Antibody variants against SecD

A loop proline sits at the center of this site on SecD, a subunit of the bacterial preprotein translocase. The starting antibody Fv rests against it, hydrogen-bonds to its backbone and reaches the neighboring helices.

Target: MKACDILPDGVERGDFKGVEVRKGTVGAFLANARVCLDPQAPAQAVAVARQDIQEALPALNALGLFEVLQVRDPALRAWMRDSGATGC

Starting antibody: VH: EVQLVQSGAEVKKPGASVKVSCKASGYTFTDYAMHWVRQAPGQGLEWIGGIRPIFGYTKYRRKFQGRVTMTADTSTSTVYMELSSLRSEDTAVYYCTRLGDEGFNTAFDYWGQGTLVTVSS VL: DVQVTQSPSSLSASVGDRVTITCRSSQSIVDQYGYTDLSWYLHKPGKAPQLLIYGVSNRASGVPDRFSGSGSGTDFTLTISSLQPEDFATYYCLQTAKSQFTFGQGTKVEIK

All structures and binding changes here are computed predictions, not laboratory measurements. Antibody residues are marked heavy or light, and unmarked residues belong to the target. Numbering is sequential along each chain. The parent is the best design so far.

1. Problem: Does heavy T106->P leave the antibody binding better or worse than the parent? Solution: Worse, by prediction. The CDR-H3 threonine lies against P42, and with proline no reliable pose emerges. Proline's rigid backbone may distort the loop.

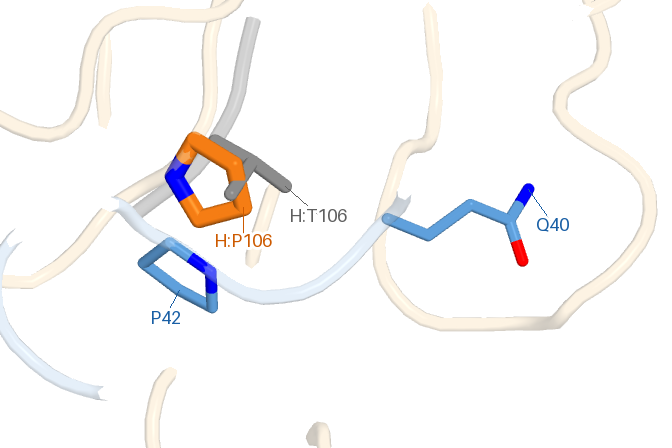
Heavy T106->P near Q40 and P42, with the old side chain gray, the new orange and target residues blue. Here and below, any dashes link polar atoms that lie close in one sampled model; some don't hold up in repeat predictions, and the text doesn't count them.

2. Problem: Does heavy I54->V + heavy L99->M cost any binding? Solution: Yes, predicted binding falls. In the parent, heavy I54 grazes R50 and A75, while heavy L99 rests on Q40. The candidate cannot be placed with confidence, and either mutation could be responsible.

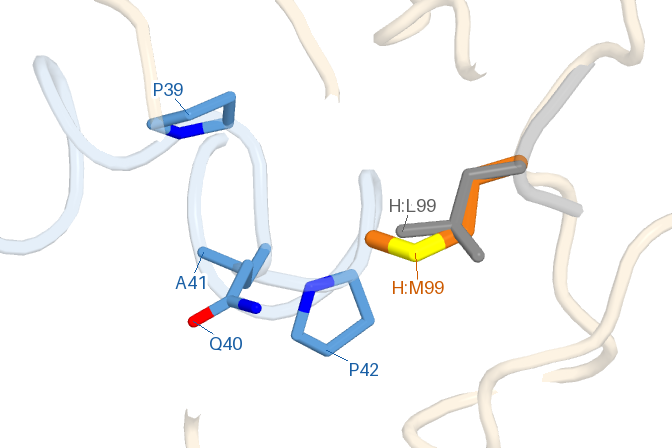
Heavy L99->M beside P39, Q40, A41 and P42.

3. Problem: Is binding weaker or stronger with heavy A33->T + heavy L99->I? Solution: Weaker, as modelled. The original residues meet P39 and Q40 respectively, whereas the candidate's pose is uncertain. Side chains that branch near the backbone may crowd this target loop.

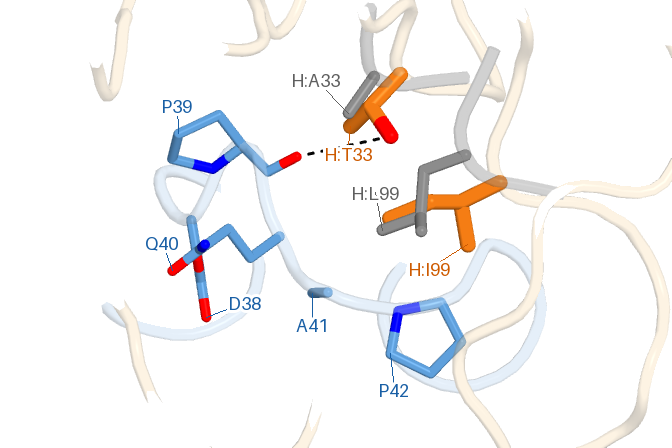
Heavy A33->T + heavy L99->I around P39 and Q40.

4. Problem: Would heavy R52->E be a gain or a loss? Solution: A predicted gain, and this becomes the parent. Arginine hydrogen-bonds to the D38 and A41 backbones and touches D38, P39 and V46. Glutamate instead lies against L37 and P39 and forms a salt bridge with R50, a charge pairing that may explain the gain. Elsewhere, the heavy T30 backbone bonds to R50, heavy F55 reaches W79, and heavy Y57 hydrogen-bonds to D73.

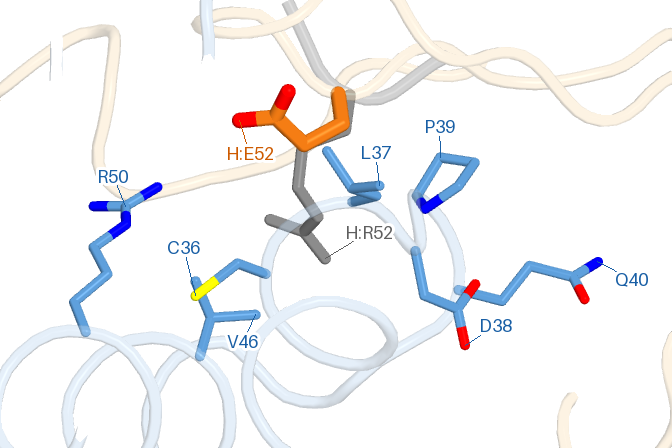
Heavy R52->E among L37, D38, P39, V46 and R50.

5. Problem: Does heavy F104->L improve the fit? Solution: No, computed binding is about unchanged, so the parent stays. Leucine keeps phenylalanine's contacts with P42 and Q44 but gives up A45, suggesting that an aromatic ring is not essential here.

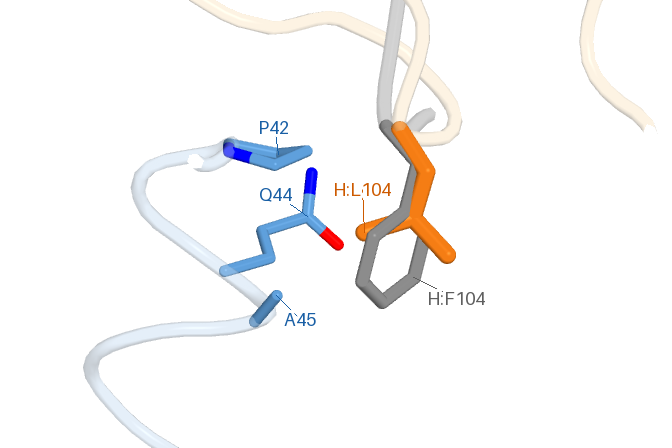
Heavy F104->L beside P42, Q44 and A45.

6. Problem: Is binding better or worse with heavy G50->E + heavy F55->W? Solution: Far worse, by prediction. The glycine sits just within reach of P39, and the phenylalanine fills a hydrophobic patch of C36, L37, A75, L76 and W79. No dependable pose remains, perhaps because one or both replacements are too bulky.

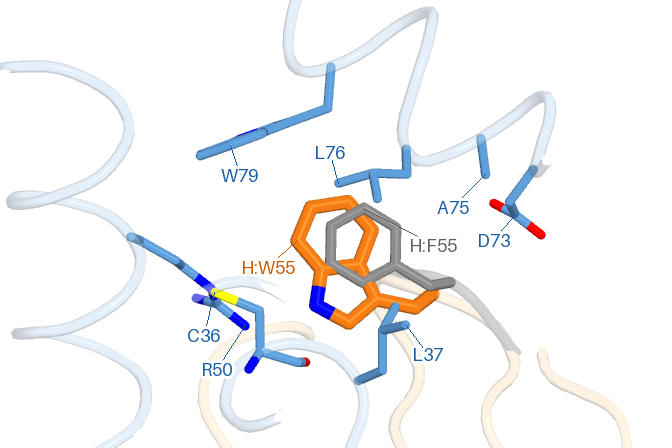
Heavy F55->W overlaid on the parent's pose, near C36, L37, A75, L76 and W79.

7. Problem: Does heavy I54->T cost anything? Solution: No, predicted binding holds about level, and the parent is kept. Threonine replaces glancing contacts with R50 and A75 by a hydrogen bond to R50. That bond may only repay the cost of displacing water.

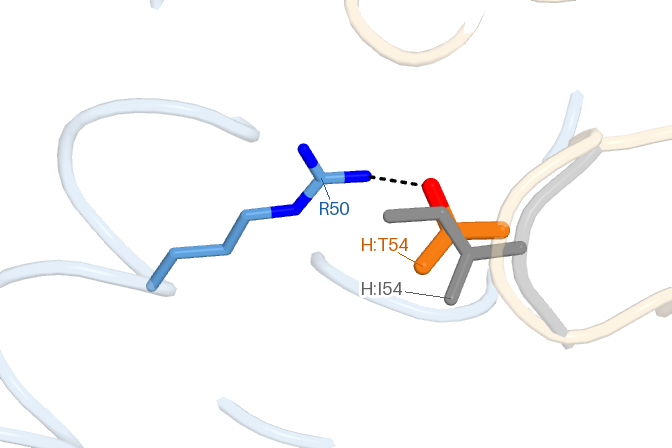
Heavy I54->T beside R50.

8. Problem: Weaker or stronger: the antibody with heavy F55->R + heavy F104->I? Solution: Much weaker, as modelled. The parent's rings cover the patch around L37 and the surface around P42, but the candidate has no trustworthy pose. Since heavy position 104 tolerates leucine, charge in the hydrophobic patch is the likelier cause, though it is not tested alone.

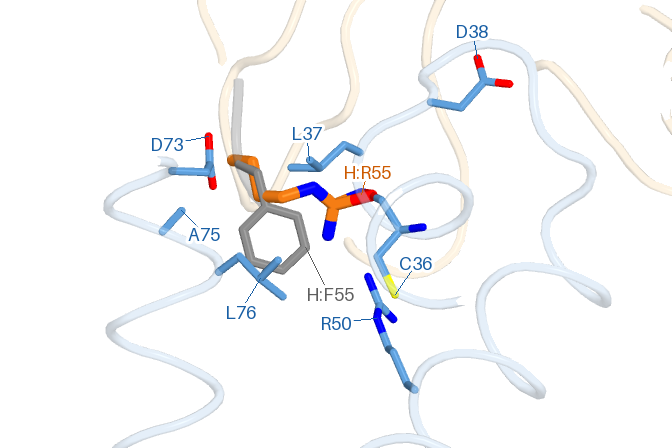
Heavy F55->R near C36, L37, A75 and L76.

9. Problem: Would heavy G50->S + heavy F104->H be a gain or a loss? Solution: A computed loss. Serine meets P39 more fully than glycine, but histidine keeps only Q44, letting go of P42 and A45. Heavy D101 also loses its hydrogen bond and packing with Q44. New heavy K59 contacts with D38, P39 and Q40 apparently fail to compensate.

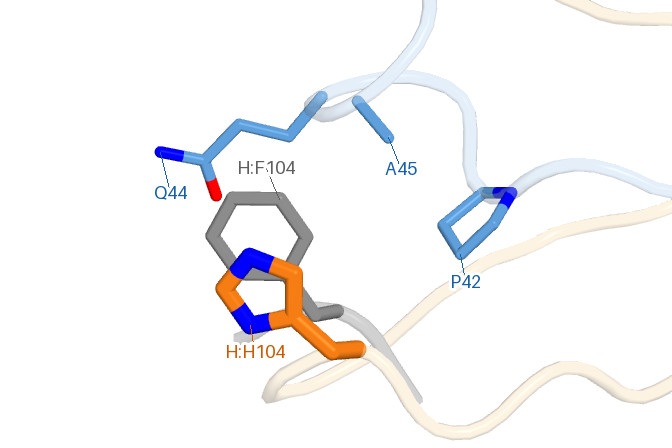
Heavy F104->H with P42, Q44 and A45.

10. Problem: Does heavy E52->I improve complementarity? Solution: No, predicted binding worsens sharply. Glutamate touches L37 and P39 and pairs with R50, while isoleucine yields no convincing pose. It can supply neither that salt bridge nor arginine's hydrogen bonds, so this position seems to need a polar interaction.

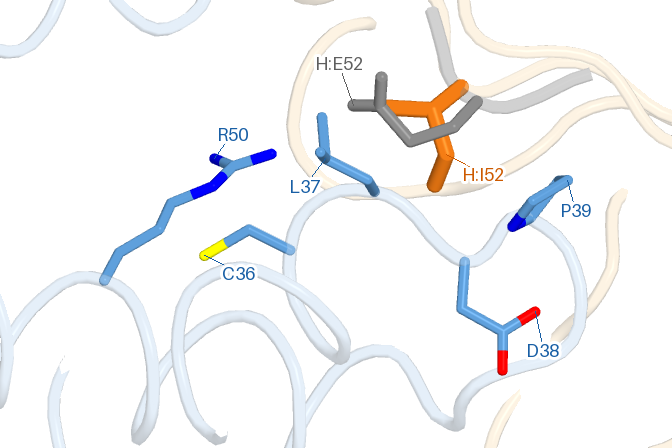
Heavy E52->I near L37, P39 and R50.

11. Problem: Does heavy F104->Y + heavy A107->F leave binding better or worse? Solution: Better, by prediction, and both mutations carry forward. Tyrosine keeps the contacts with P42, Q44 and A45, and heavy position 107 has no lasting target contact before or after. Heavy D101 loses its bond to the A43 backbone and its packing against Q44. These contacts do not explain the gain, and neither mutation can be credited alone.

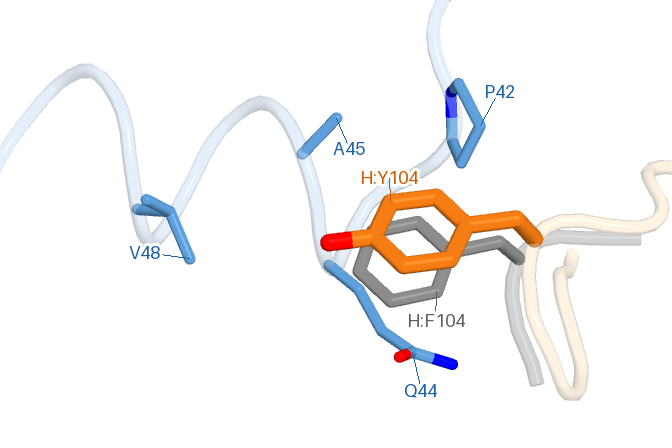
Heavy F104->Y beside P42, Q44, A45 and V48.

12. Problem: Does light F101->E cost any binding? Solution: Yes, modelled binding drops. Both side chains lie against Q40, and glutamate adds a hydrogen bond to it. Heavy K59 gains contacts with D38, P39 and Q40, while heavy Y57 loses its bond to D73. Partly burying a charge may cost more than the new contacts return.

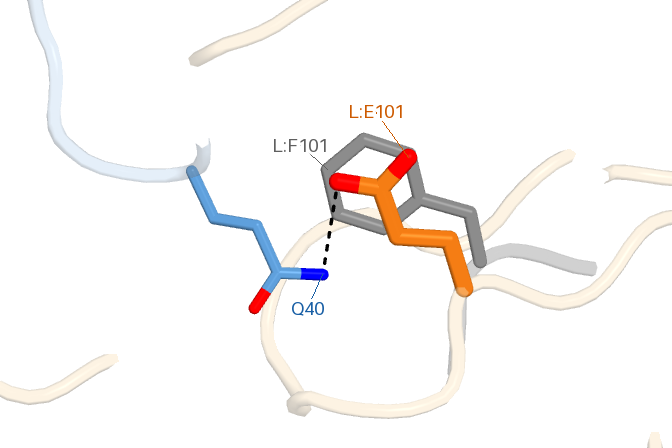
Light F101->E beside Q40.

13. Problem: Is binding weaker or stronger with heavy I51->V? Solution: Neither, as predicted, so the parent stands. Both residues only brush P39, so trimming the side chain probably matters little.

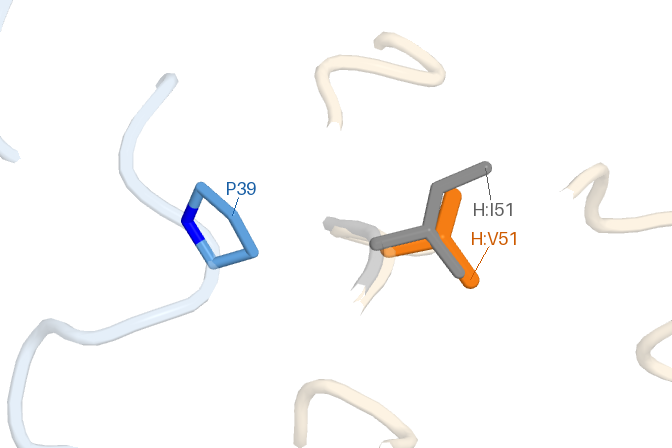
Heavy I51->V near P39.

14. Problem: Would heavy H35->V + heavy K59->S be a gain or a loss? Solution: A large predicted loss. Histidine hydrogen-bonds to the P39 backbone and lysine leans on Q40, but the candidate's placement is unresolved. Valine's side chain cannot make that bond, a plausible cause, although shortening the lysine may also contribute.

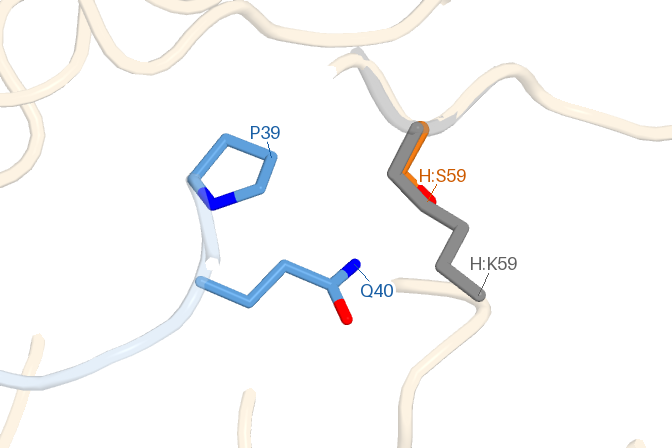
Heavy K59->S overlaid on the parent's pose, near P39 and Q40.

15. Problem: Does heavy Y57->A + heavy E102->D improve the fit? Solution: No, computed binding is far worse. Alanine keeps L37 but loses tyrosine's packing and hydrogen bond with D73. Neither acid at heavy position 102 contacts the target steadily. Heavy E52 loses L37 and its R50 salt bridge, and heavy T30 releases R50 too. These losses seem to outweigh new contacts of heavy F55 with R50 and heavy D101 with A43.

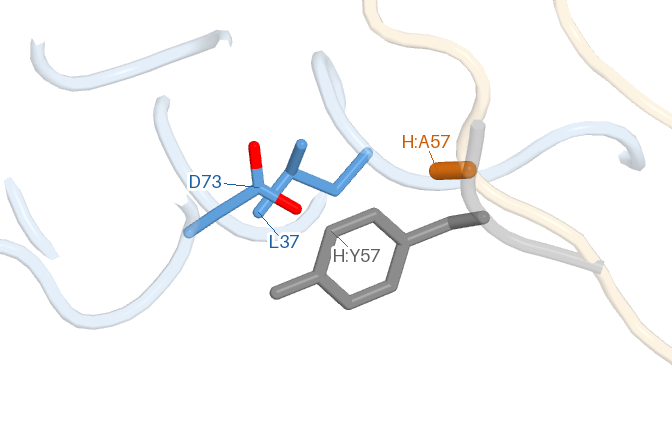
Heavy Y57->A with L37 and D73.

16. Problem: Is binding better or worse with heavy D31->G + heavy F55->Y? Solution: Far worse, as modelled. Glycine forfeits aspartate's salt bridge with R50 and merely grazes A43. Tyrosine keeps L37 and A75 but loses C36, L76 and W79, perhaps because its hydroxyl suits the hydrophobic patch poorly. Heavy D101 regains its A43 backbone bond. Either mutation could drive the decline.

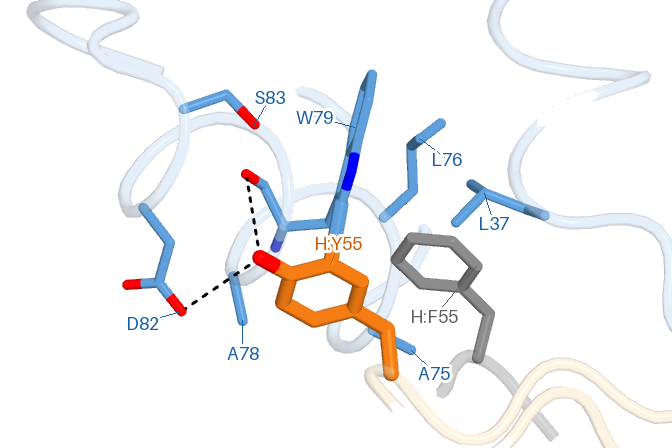
Heavy F55->Y near L37, A75, L76 and W79.

17. Problem: Does heavy E52->R + heavy Y57->S cost anything? Solution: No, predicted binding improves, and both mutations are kept. Arginine trades the R50 salt bridge for its earlier bonds to the D38 and A41 backbones, resting against D38, P39 and V46. Serine gives up D73 but stays against L37 and hydrogen-bonds to its backbone. Heavy T30 releases R50, heavy K59 shifts from Q40 to P39, and heavy D101 bonds to the A43 backbone. Glutamate outranks arginine in candidate 4, so the preference at heavy position 52 may depend on its neighbors.

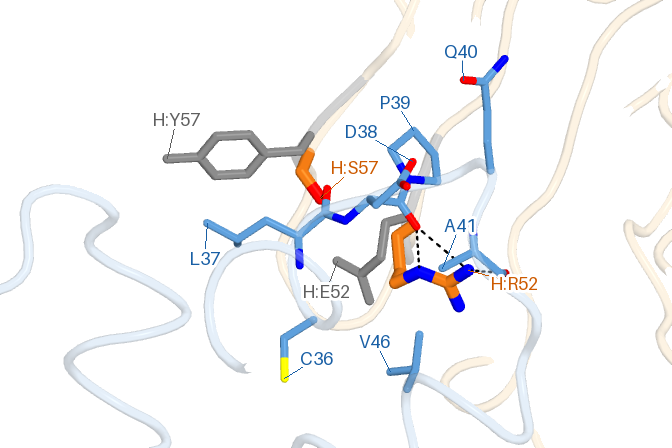
Heavy E52->R + heavy Y57->S among L37, D38, P39, A41 and V46.

Candidate 17 is the best overall, with a confidently modelled interface and far better predicted binding than the start. Its net mutations are heavy Y57->S + heavy F104->Y + heavy A107->F.

Final antibody: VH: EVQLVQSGAEVKKPGASVKVSCKASGYTFTDYAMHWVRQAPGQGLEWIGGIRPIFGSTKYRRKFQGRVTMTADTSTSTVYMELSSLRSEDTAVYYCTRLGDEGYNTFFDYWGQGTLVTVSS VL: DVQVTQSPSSLSASVGDRVTITCRSSQSIVDQYGYTDLSWYLHKPGKAPQLLIYGVSNRASGVPDRFSGSGSGTDFTLTISSLQPEDFATYYCLQTAKSQFTFGQGTKVEIK

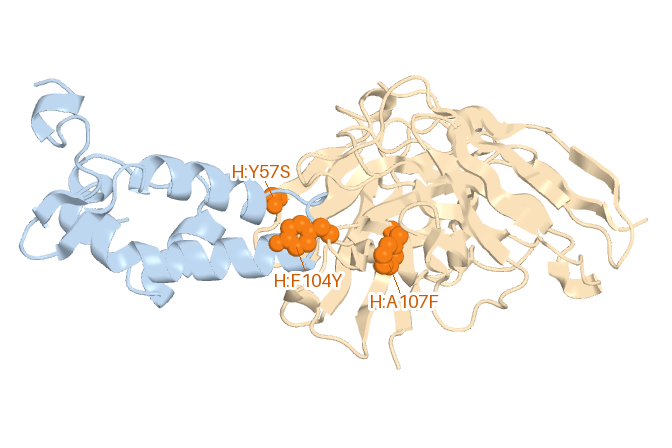
The final complex, with the target pale blue, the antibody pale orange and side chains that differ from the start as orange spheres.

What does this target want from a binder? The predictions favor hydrogen bonds to the backbone around P39, supplied by heavy H35 and by heavy R52 together with heavy S57. With tyrosine at heavy position 57, a glutamate at heavy position 52 that pairs with R50 is an alternative. They also favor phenylalanine at heavy position 55 for the hydrophobic patch, heavy L99 and light F101 against Q40, and heavy T106 against P42. Heavy position 104 does well with a large side chain covering P42, best as tyrosine alongside heavy F107.

The predictions disfavor isoleucine at heavy position 52, proline at heavy position 106 and glutamate at light position 101. Paired mutations also warn, less conclusively, against replacing heavy F55 or heavy L99, enlarging heavy A33 or heavy G50, and removing the polar side chains of heavy D31 or heavy H35. An added hydrogen bond alone does not ensure better predicted binding.